# Fitting a minibinder to a bacterial activator domain

The starting design is a 79-residue minibinder with a long, glutamate-rich middle and no reliably predicted position on its target, a bacterial transcriptional activator domain-containing protein from the Terrabacteria group.

Starting design: MSIISFFIAVPKKLLKNSNSKYSRRIARRIIRQLEELEEREEEEEEEEEEEEEEEEEKLLGLLFRLIIALIKRIREEAR

Target: MLPEDGPAEWVLEHRERTRSMAVETAEALAQLQLQQGDAEGAAKACLEGLRADRFHDPFWRMLIQARDRAGDRMAASRARTDYQAILSELGLPADDRA

Co-folded model of the target and the binder:
Amino acid sequence: MLPEDGPAEWVLEHRERTRSMAVETAEALAQLQLQQGDAEGAAKACLEGLRADRFHDPFWRMLIQARDRAGDRMAASRARTDYQAILSELGLPADDRA
Amino acid sequence: MSIISFFIAVPKKLLKNSNSKYSRRIARRIIRQLEELEEREEEEEEEEEEEEEEEEEKLLGLLFRLIIALIKRIREEAR
């Protein structure tokens, strides 16, 4: 059953495990960088993590936080707008973000 | 020898040399995740489609860069 459909499903499962590891690694990196005051490094780590999973909510929140701490208001505002678009894709309420 | 086996060795070395409990905890988690991925890879190594292979290579490259960056950060904290 799974082995017969397995080639495509097996590859998708492996890819999803690799994606999950990339998300976890990027999250740990971004958290360490924020703790150390490296806001630019944390923002970069979040962006790398979003390449693995654009729907991972903690990256969006940490990215916005990092860009605010770096004083890059234009980048932080753009990240907030992009986060709103992601929430809309997920069907989440717009006033949930306030 | 798989690429994952190579990457497991690096955080294991870092785990031995780190004095930070937070950094050691992260390294242990990465090692565990890499070992699980290695076991799955060995079991599911049959289909090669150009498109799926290309996507997997991009994800693995991303993961590799992230692991190296994290290990460098843990090394700096070990001081």

All structures and outcomes here are computed predictions, unverified by experiment. Residues belong to the binder unless marked as the target's.

## Step 1

With phenylalanine in place of Tyr22, leucine in place of Gln33, aspartate in place of Glu53 and tyrosine in place of Arg73, does the binder at least match the start?

Yes, it is predicted to surpass it by far. A defined complex emerges: Phe22 meets target Leu32, Leu33 meets target Met21, and Tyr73 lies against target Leu32, Gln33 and Gln36. In the loop, Asp53 touches target Val11 and forms a salt bridge with target Arg15. Covering nonpolar surface probably helps, though no mutation can be credited alone. This becomes the working design.

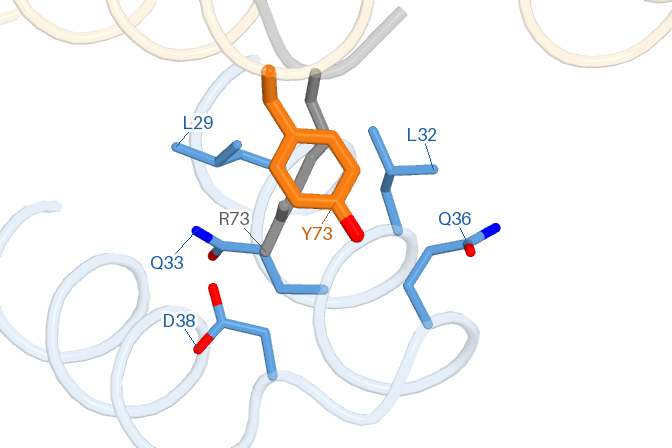
Tyrosine (orange) in place of Arg73 (gray), with target Leu29, Leu32, Gln33 and Gln36 (blue). Only one of the repeated predictions is pictured each time, with dashes for its possible hydrogen bonds; the text goes by what most predictions agree on, which may be fewer bonds.

## Step 2

Would glutamate in place of Asp53, aspartate in place of Glu55 and methionine in place of Leu70 disrupt binding?

Yes, predicted binding suffers badly, and no dependable placement remains. Asp53 and Glu55 had paired with target Arg15 and Arg19, while Leu70 touched target Leu29. The charges are unchanged, so side-chain reach or shape may matter. The working design stands.

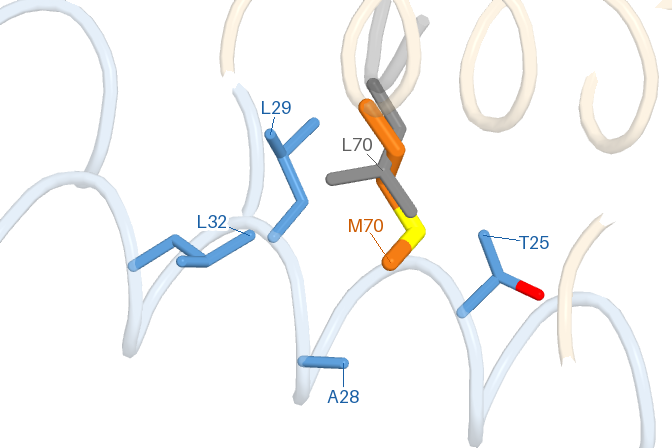
Methionine in place of Leu70, near target Thr25, Leu29 and Leu32.

## Step 3

With glutamine in place of Arg29 and lysine in place of Glu56, does binding match, exceed or fall short of the working design's?

It falls far short in the model, with no settled pose. Glutamine lacks the charge for Arg29's salt bridge to target Glu24, and lysine reverses the charge where Glu56 touched target His14 and hydrogen-bonded to target Thr18. Either could be responsible, and neither is kept.

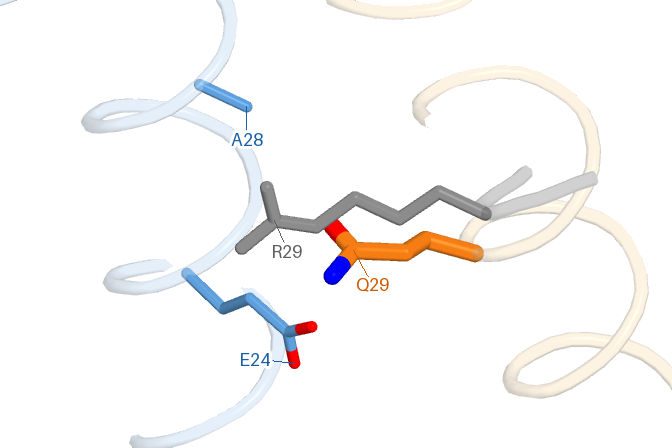
Glutamine in place of Arg29, overlaid on the earlier pose beside target Glu24 and Ala28.

## Step 4

Which way does affinity move with tyrosine in place of Ser23, phenylalanine in place of Glu51 and asparagine in place of Leu59?

Sharply downward, by prediction; the variant finds no clear site and is dropped. Ser23 had no consistent partner, and Glu51 touched target Val11. Leu59 nestled among target Arg15, Thr18, Arg19 and Ala52, so a polar amide there is the likeliest cause.

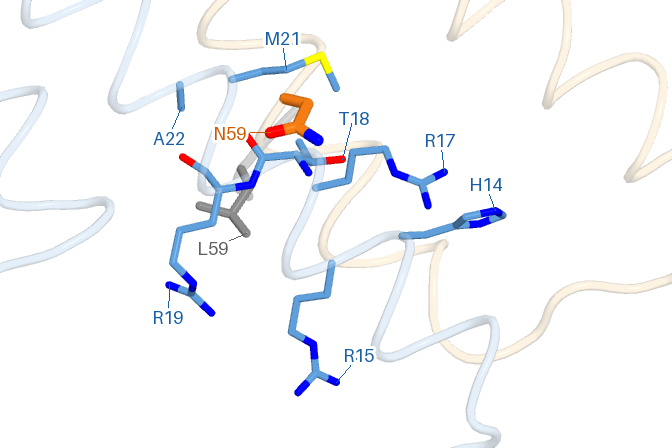
Asparagine in place of Leu59, overlaid on the earlier pose beside target Arg15, Thr18 and Arg19.

## Step 5

Is a variant with phenylalanine in place of Glu51 and alanine in place of Leu70 at least as good as the working design?

Yes, it is predicted to be better. Where Glu51 met only target Val11, Phe51 also reaches target Trp10 and His14, plausible partners for an aromatic ring. Ala70 merely grazes target Leu29 and Leu32. Elsewhere, Ile26 gains contact with target Ala28 and Leu32, while Glu44 loses its hydrogen bond to target His14. Both mutations join the working design.

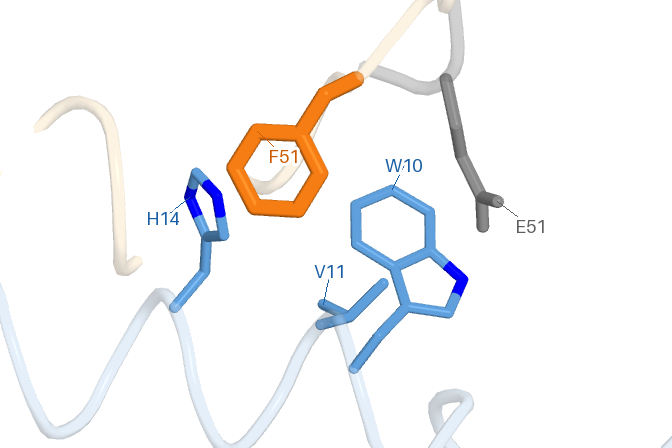
Phenylalanine in place of Glu51, with the old binder overlaid on the new pose, near target Trp10, Val11 and His14.

## Step 6

Would tryptophan in place of Phe22, lysine in place of Leu37, valine in place of Leu59 and proline in place of Leu63 disrupt binding?

Yes, severely in the model, which cannot place the binder with confidence. Phe22 had covered target Gln31, Leu32 and Gln35, and the leucines had lined the target helix from Arg15 to Ala22. Proline may distort binder helix 3, and lysine probably suits target Met21 poorly. None is kept.

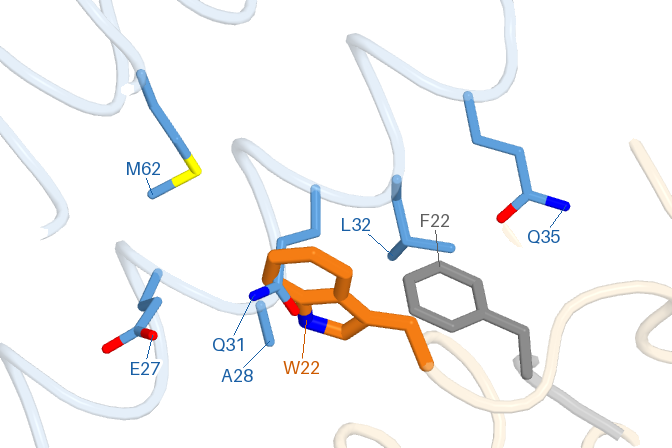
Tryptophan in place of Phe22, overlaid on the earlier pose beside target Gln31, Leu32 and Gln35.

## Step 7

With aspartate in place of Glu44, isoleucine in place of Leu62 and glutamine in place of Leu66, is binding retained, improved or reduced?

Predicted binding is greatly reduced, and the pose becomes uncertain. Glu44 had only brushed target His14, while Leu62 met target Ala22 and Glu48. Leu66 had covered target Ala22, Thr25 and Ala26, a largely nonpolar patch that probably disfavors glutamine. The working design stays.

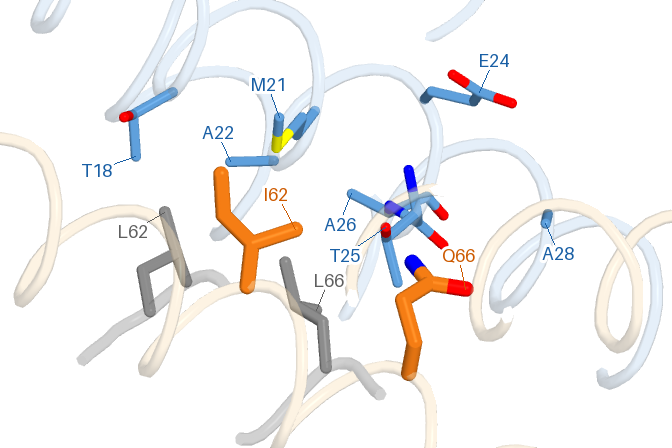
Glutamine in place of Leu66 and isoleucine in place of Leu62, overlaid on the earlier pose beside target Ala22, Thr25 and Ala26.

## Step 8

In which direction do valine in place of Arg40 and alanine in place of Tyr73 shift affinity?

Downward; predicted affinity drops steeply. Val40 still touches target His14 but lacks arginine's hydrogen bonds to target His14 and Thr18. Ala73 keeps contact with target Leu32 and a backbone hydrogen bond to target Gln36, but gives up target Leu29 and the hydrogen bonds to target Gln33 and Asp38. Both smaller side chains are discarded.

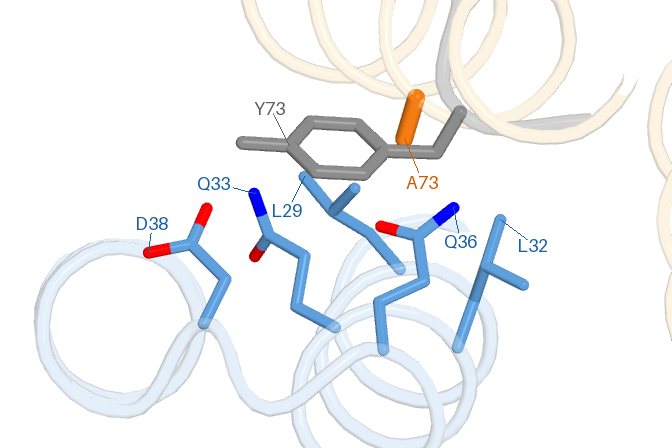
Alanine in place of Tyr73, near target Leu29, Leu32, Gln33, Gln36 and Asp38.

## Step 9

With tyrosine in place of Asp53, alanine in place of Glu56, proline in place of Ala70 and leucine in place of Tyr73, does the binder measure up to the working design?

No, it is predicted to fall far short, without a reliable pose. The mutations remove the groups behind Asp53's salt bridge to target Arg15, Glu56's hydrogen bond to target Thr18 and Tyr73's bonds to target Gln33 and Asp38. Proline may also bend helix 3. None carries forward.

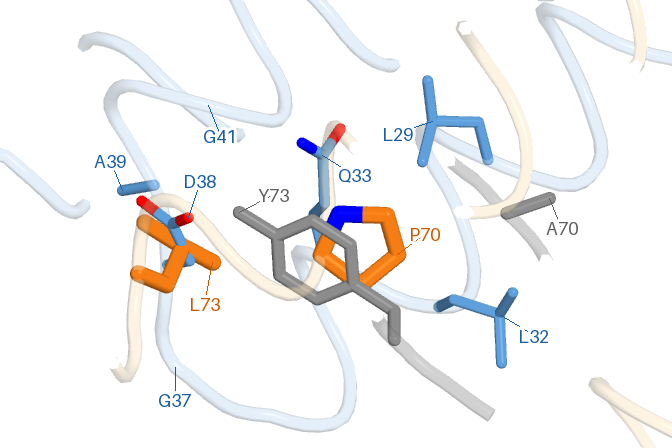
Leucine in place of Tyr73 and proline in place of Ala70, overlaid on the earlier pose beside target Leu29, Leu32, Gln33 and Asp38.

## Step 10

Would glutamine in place of Arg40 and serine in place of Leu62 disturb binding?

Yes, computed binding is much weaker. Gln40 hydrogen-bonds to target Arg17 instead of target His14 and Thr18. Ser62 bonds to target Glu48 but leaves target Ala22, and Tyr73 loses its bond to target Gln33. The new hydrogen bonds apparently cannot repay these losses, so the working design remains.

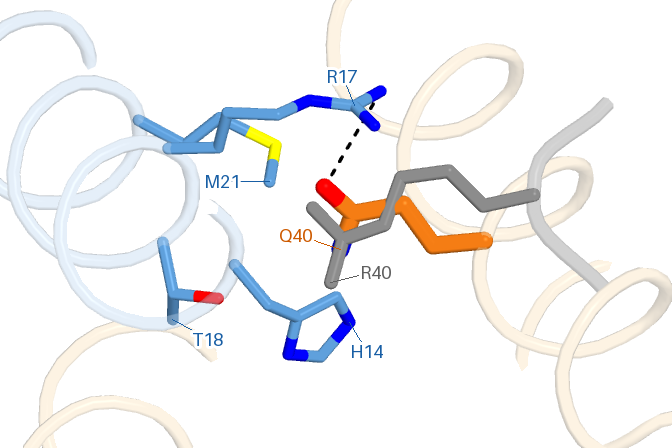
Glutamine in place of Arg40, near target His14, Arg17 and Thr18.

## Step 11

With glutamate in place of Leu33 and phenylalanine in place of Leu66, does the variant equal, beat or trail the working design?

It trails far behind in the prediction and has no convincing placement. Glutamate brings a charge to where Leu33 met nonpolar target Met21, and phenylalanine may be too bulky for Leu66's seat on target Ala22, Thr25 and Ala26. Both leucines stay.

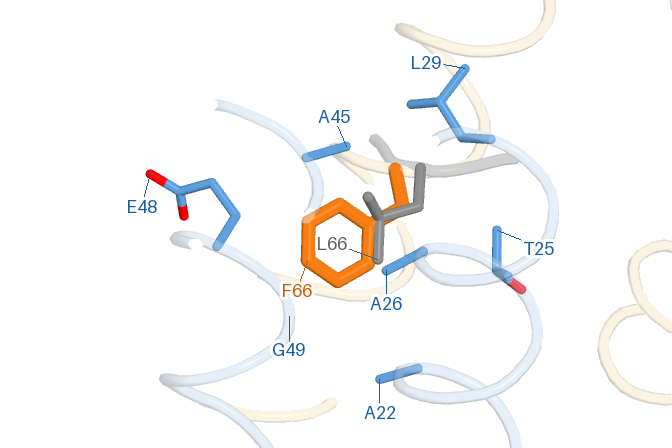
Phenylalanine in place of Leu66, near target Ala22, Thr25 and Ala26.

## Step 12

Which way do isoleucine in place of Glu50 and arginine in place of Leu63 push affinity?

Far downward, the model predicts, leaving the pose unresolved. Glu50 had no lasting contact, whereas Leu63 rested on target Met21 and Ala22. A long, charged side chain on that nonpolar spot is the more plausible cause. The variant is set aside.

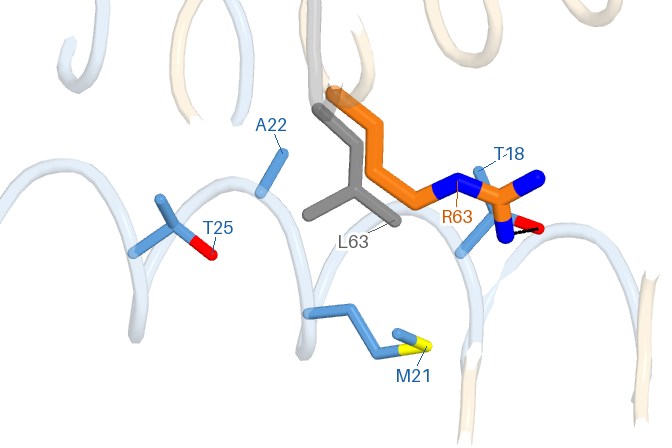
Arginine in place of Leu63, near target Thr18, Met21 and Ala22.

## Step 13

Does a binder with valine in place of Arg40 and isoleucine in place of Leu60 at least equal the working design?

No, it is predicted to fall short. Ile60 preserves leucine's contact with target Thr18. Val40 leans on target Arg17 and forfeits the hydrogen bonds to target His14 and Thr18, and a new salt bridge from Glu39 to target Arg17 seems insufficient compensation. Neither mutation is kept. The larger drop in step 8, which shares Val40, suggests that losing Tyr73 carries its own cost.

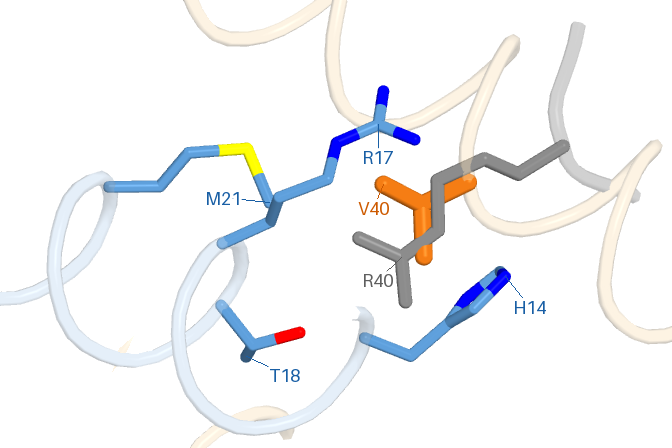
Valine in place of Arg40, near target His14, Arg17 and Thr18.

## Step 14

Would leucine in place of Glu36, lysine in place of Leu62, histidine in place of Glu76 and tyrosine in place of Glu77 disrupt binding?

Yes, modelled binding is far worse. The binder sits differently, with none of these positions steadily touching the target. Glu76 and Glu77 had been marginal, so losing Glu36's salt bridge to target Arg17 or Leu62's fit against target Ala22 and Glu48 probably matters more. The working design is unchanged.

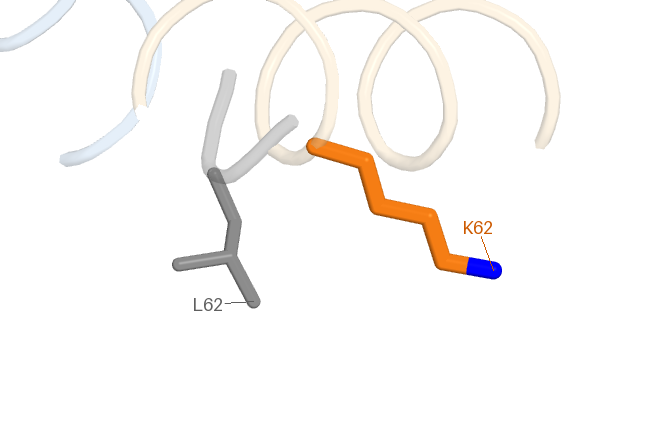
Lysine in place of Leu62, with the old binder overlaid on the new pose and no target residue near enough to draw.

## Step 15

With methionine in place of Ile26 and phenylalanine in place of Glu56, does binding hold, rise or fall?

It is predicted to fall a long way. Met26 keeps target Ala28 and Leu32 and adds target Leu29. Phe56 touches target Thr18 without glutamate's hydrogen bond, and Glu36 loses its salt bridge to target Arg17. These polar losses may explain the decline. Neither mutation is adopted.

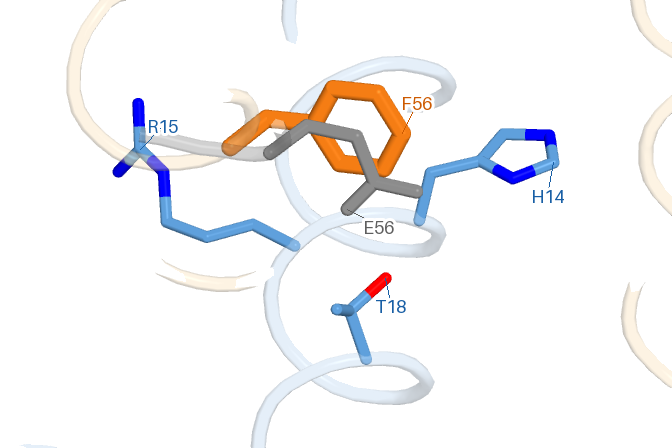
Phenylalanine in place of Glu56, near target His14, Arg15 and Thr18.

## Step 16

In which direction do tyrosine in place of Ser23, arginine in place of Glu47 and leucine in place of Ile74 shift affinity?

Upward; predicted affinity rises. Ser23 had only skimmed target Leu32, but Tyr23 lies against target Leu32 and Gln35 and hydrogen-bonds to target Gln36. Arg47 reaches target Trp10 where glutamate had no regular partner, and Leu74 preserves contact with target Leu32. Glu44 also regains its bond to target His14. Extending both ends of the interface probably helps, and all three mutations are kept.

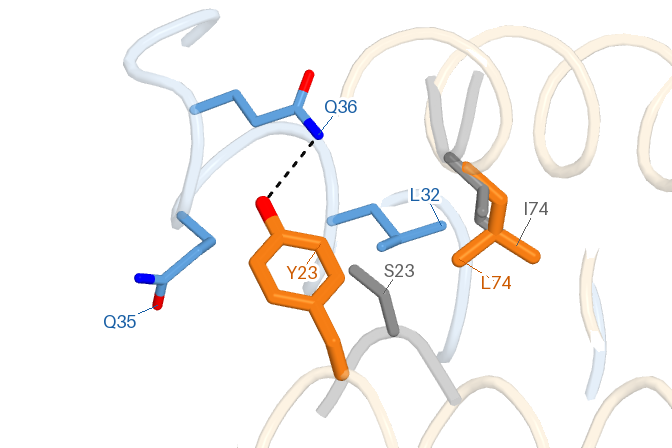
Tyrosine in place of Ser23 and leucine in place of Ile74, near target Leu32, Gln35 and Gln36.

## What this target wants

The design from step 16 is the best overall, predicted to bind far better than the start.

Final design: MSIISFFIAVPKKLLKNSNSKFYRRIARRIIRLLEELEEREEEEEEREEEFEDEEEEKLLGLLFRLIIAAIKYLREEAR

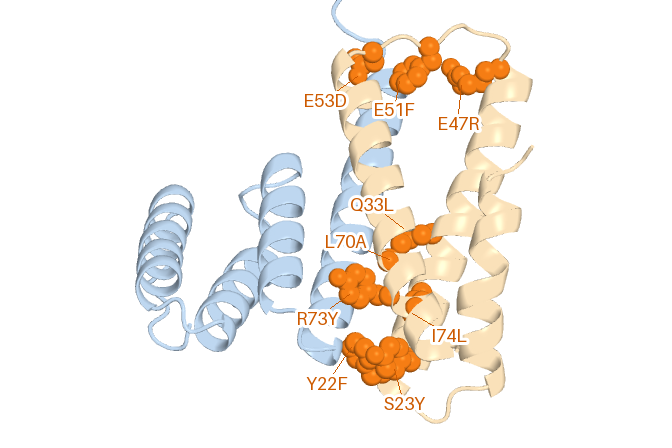
The final complex, with the target pale blue, the binder pale orange and side chains that differ from the start as orange spheres.

The predictions favor binder helices 2 and 3 lying along the target from its Trp10 to its Gln36, though each residue's role is inferred from grouped mutations. In the middle, they favor leucines at 33, 37, 59, 62, 63 and 66, covering the surface around target Thr18, Met21, Ala22 and Thr25. At the ends, they favor aromatic rings: Phe51 by target Trp10 and Val11, and Phe22, Tyr23 and Tyr73 around target Leu32.

The favored polar partners are acids at 36, 53 and 55 for target Arg17, Arg15 and Arg19 respectively, Arg40 for target His14 and Thr18, and Glu56 for target Thr18. The predictions argue against polar, charged or bulkier replacements for the central leucines, proline in helix 3, and trimming Arg40 or Tyr73.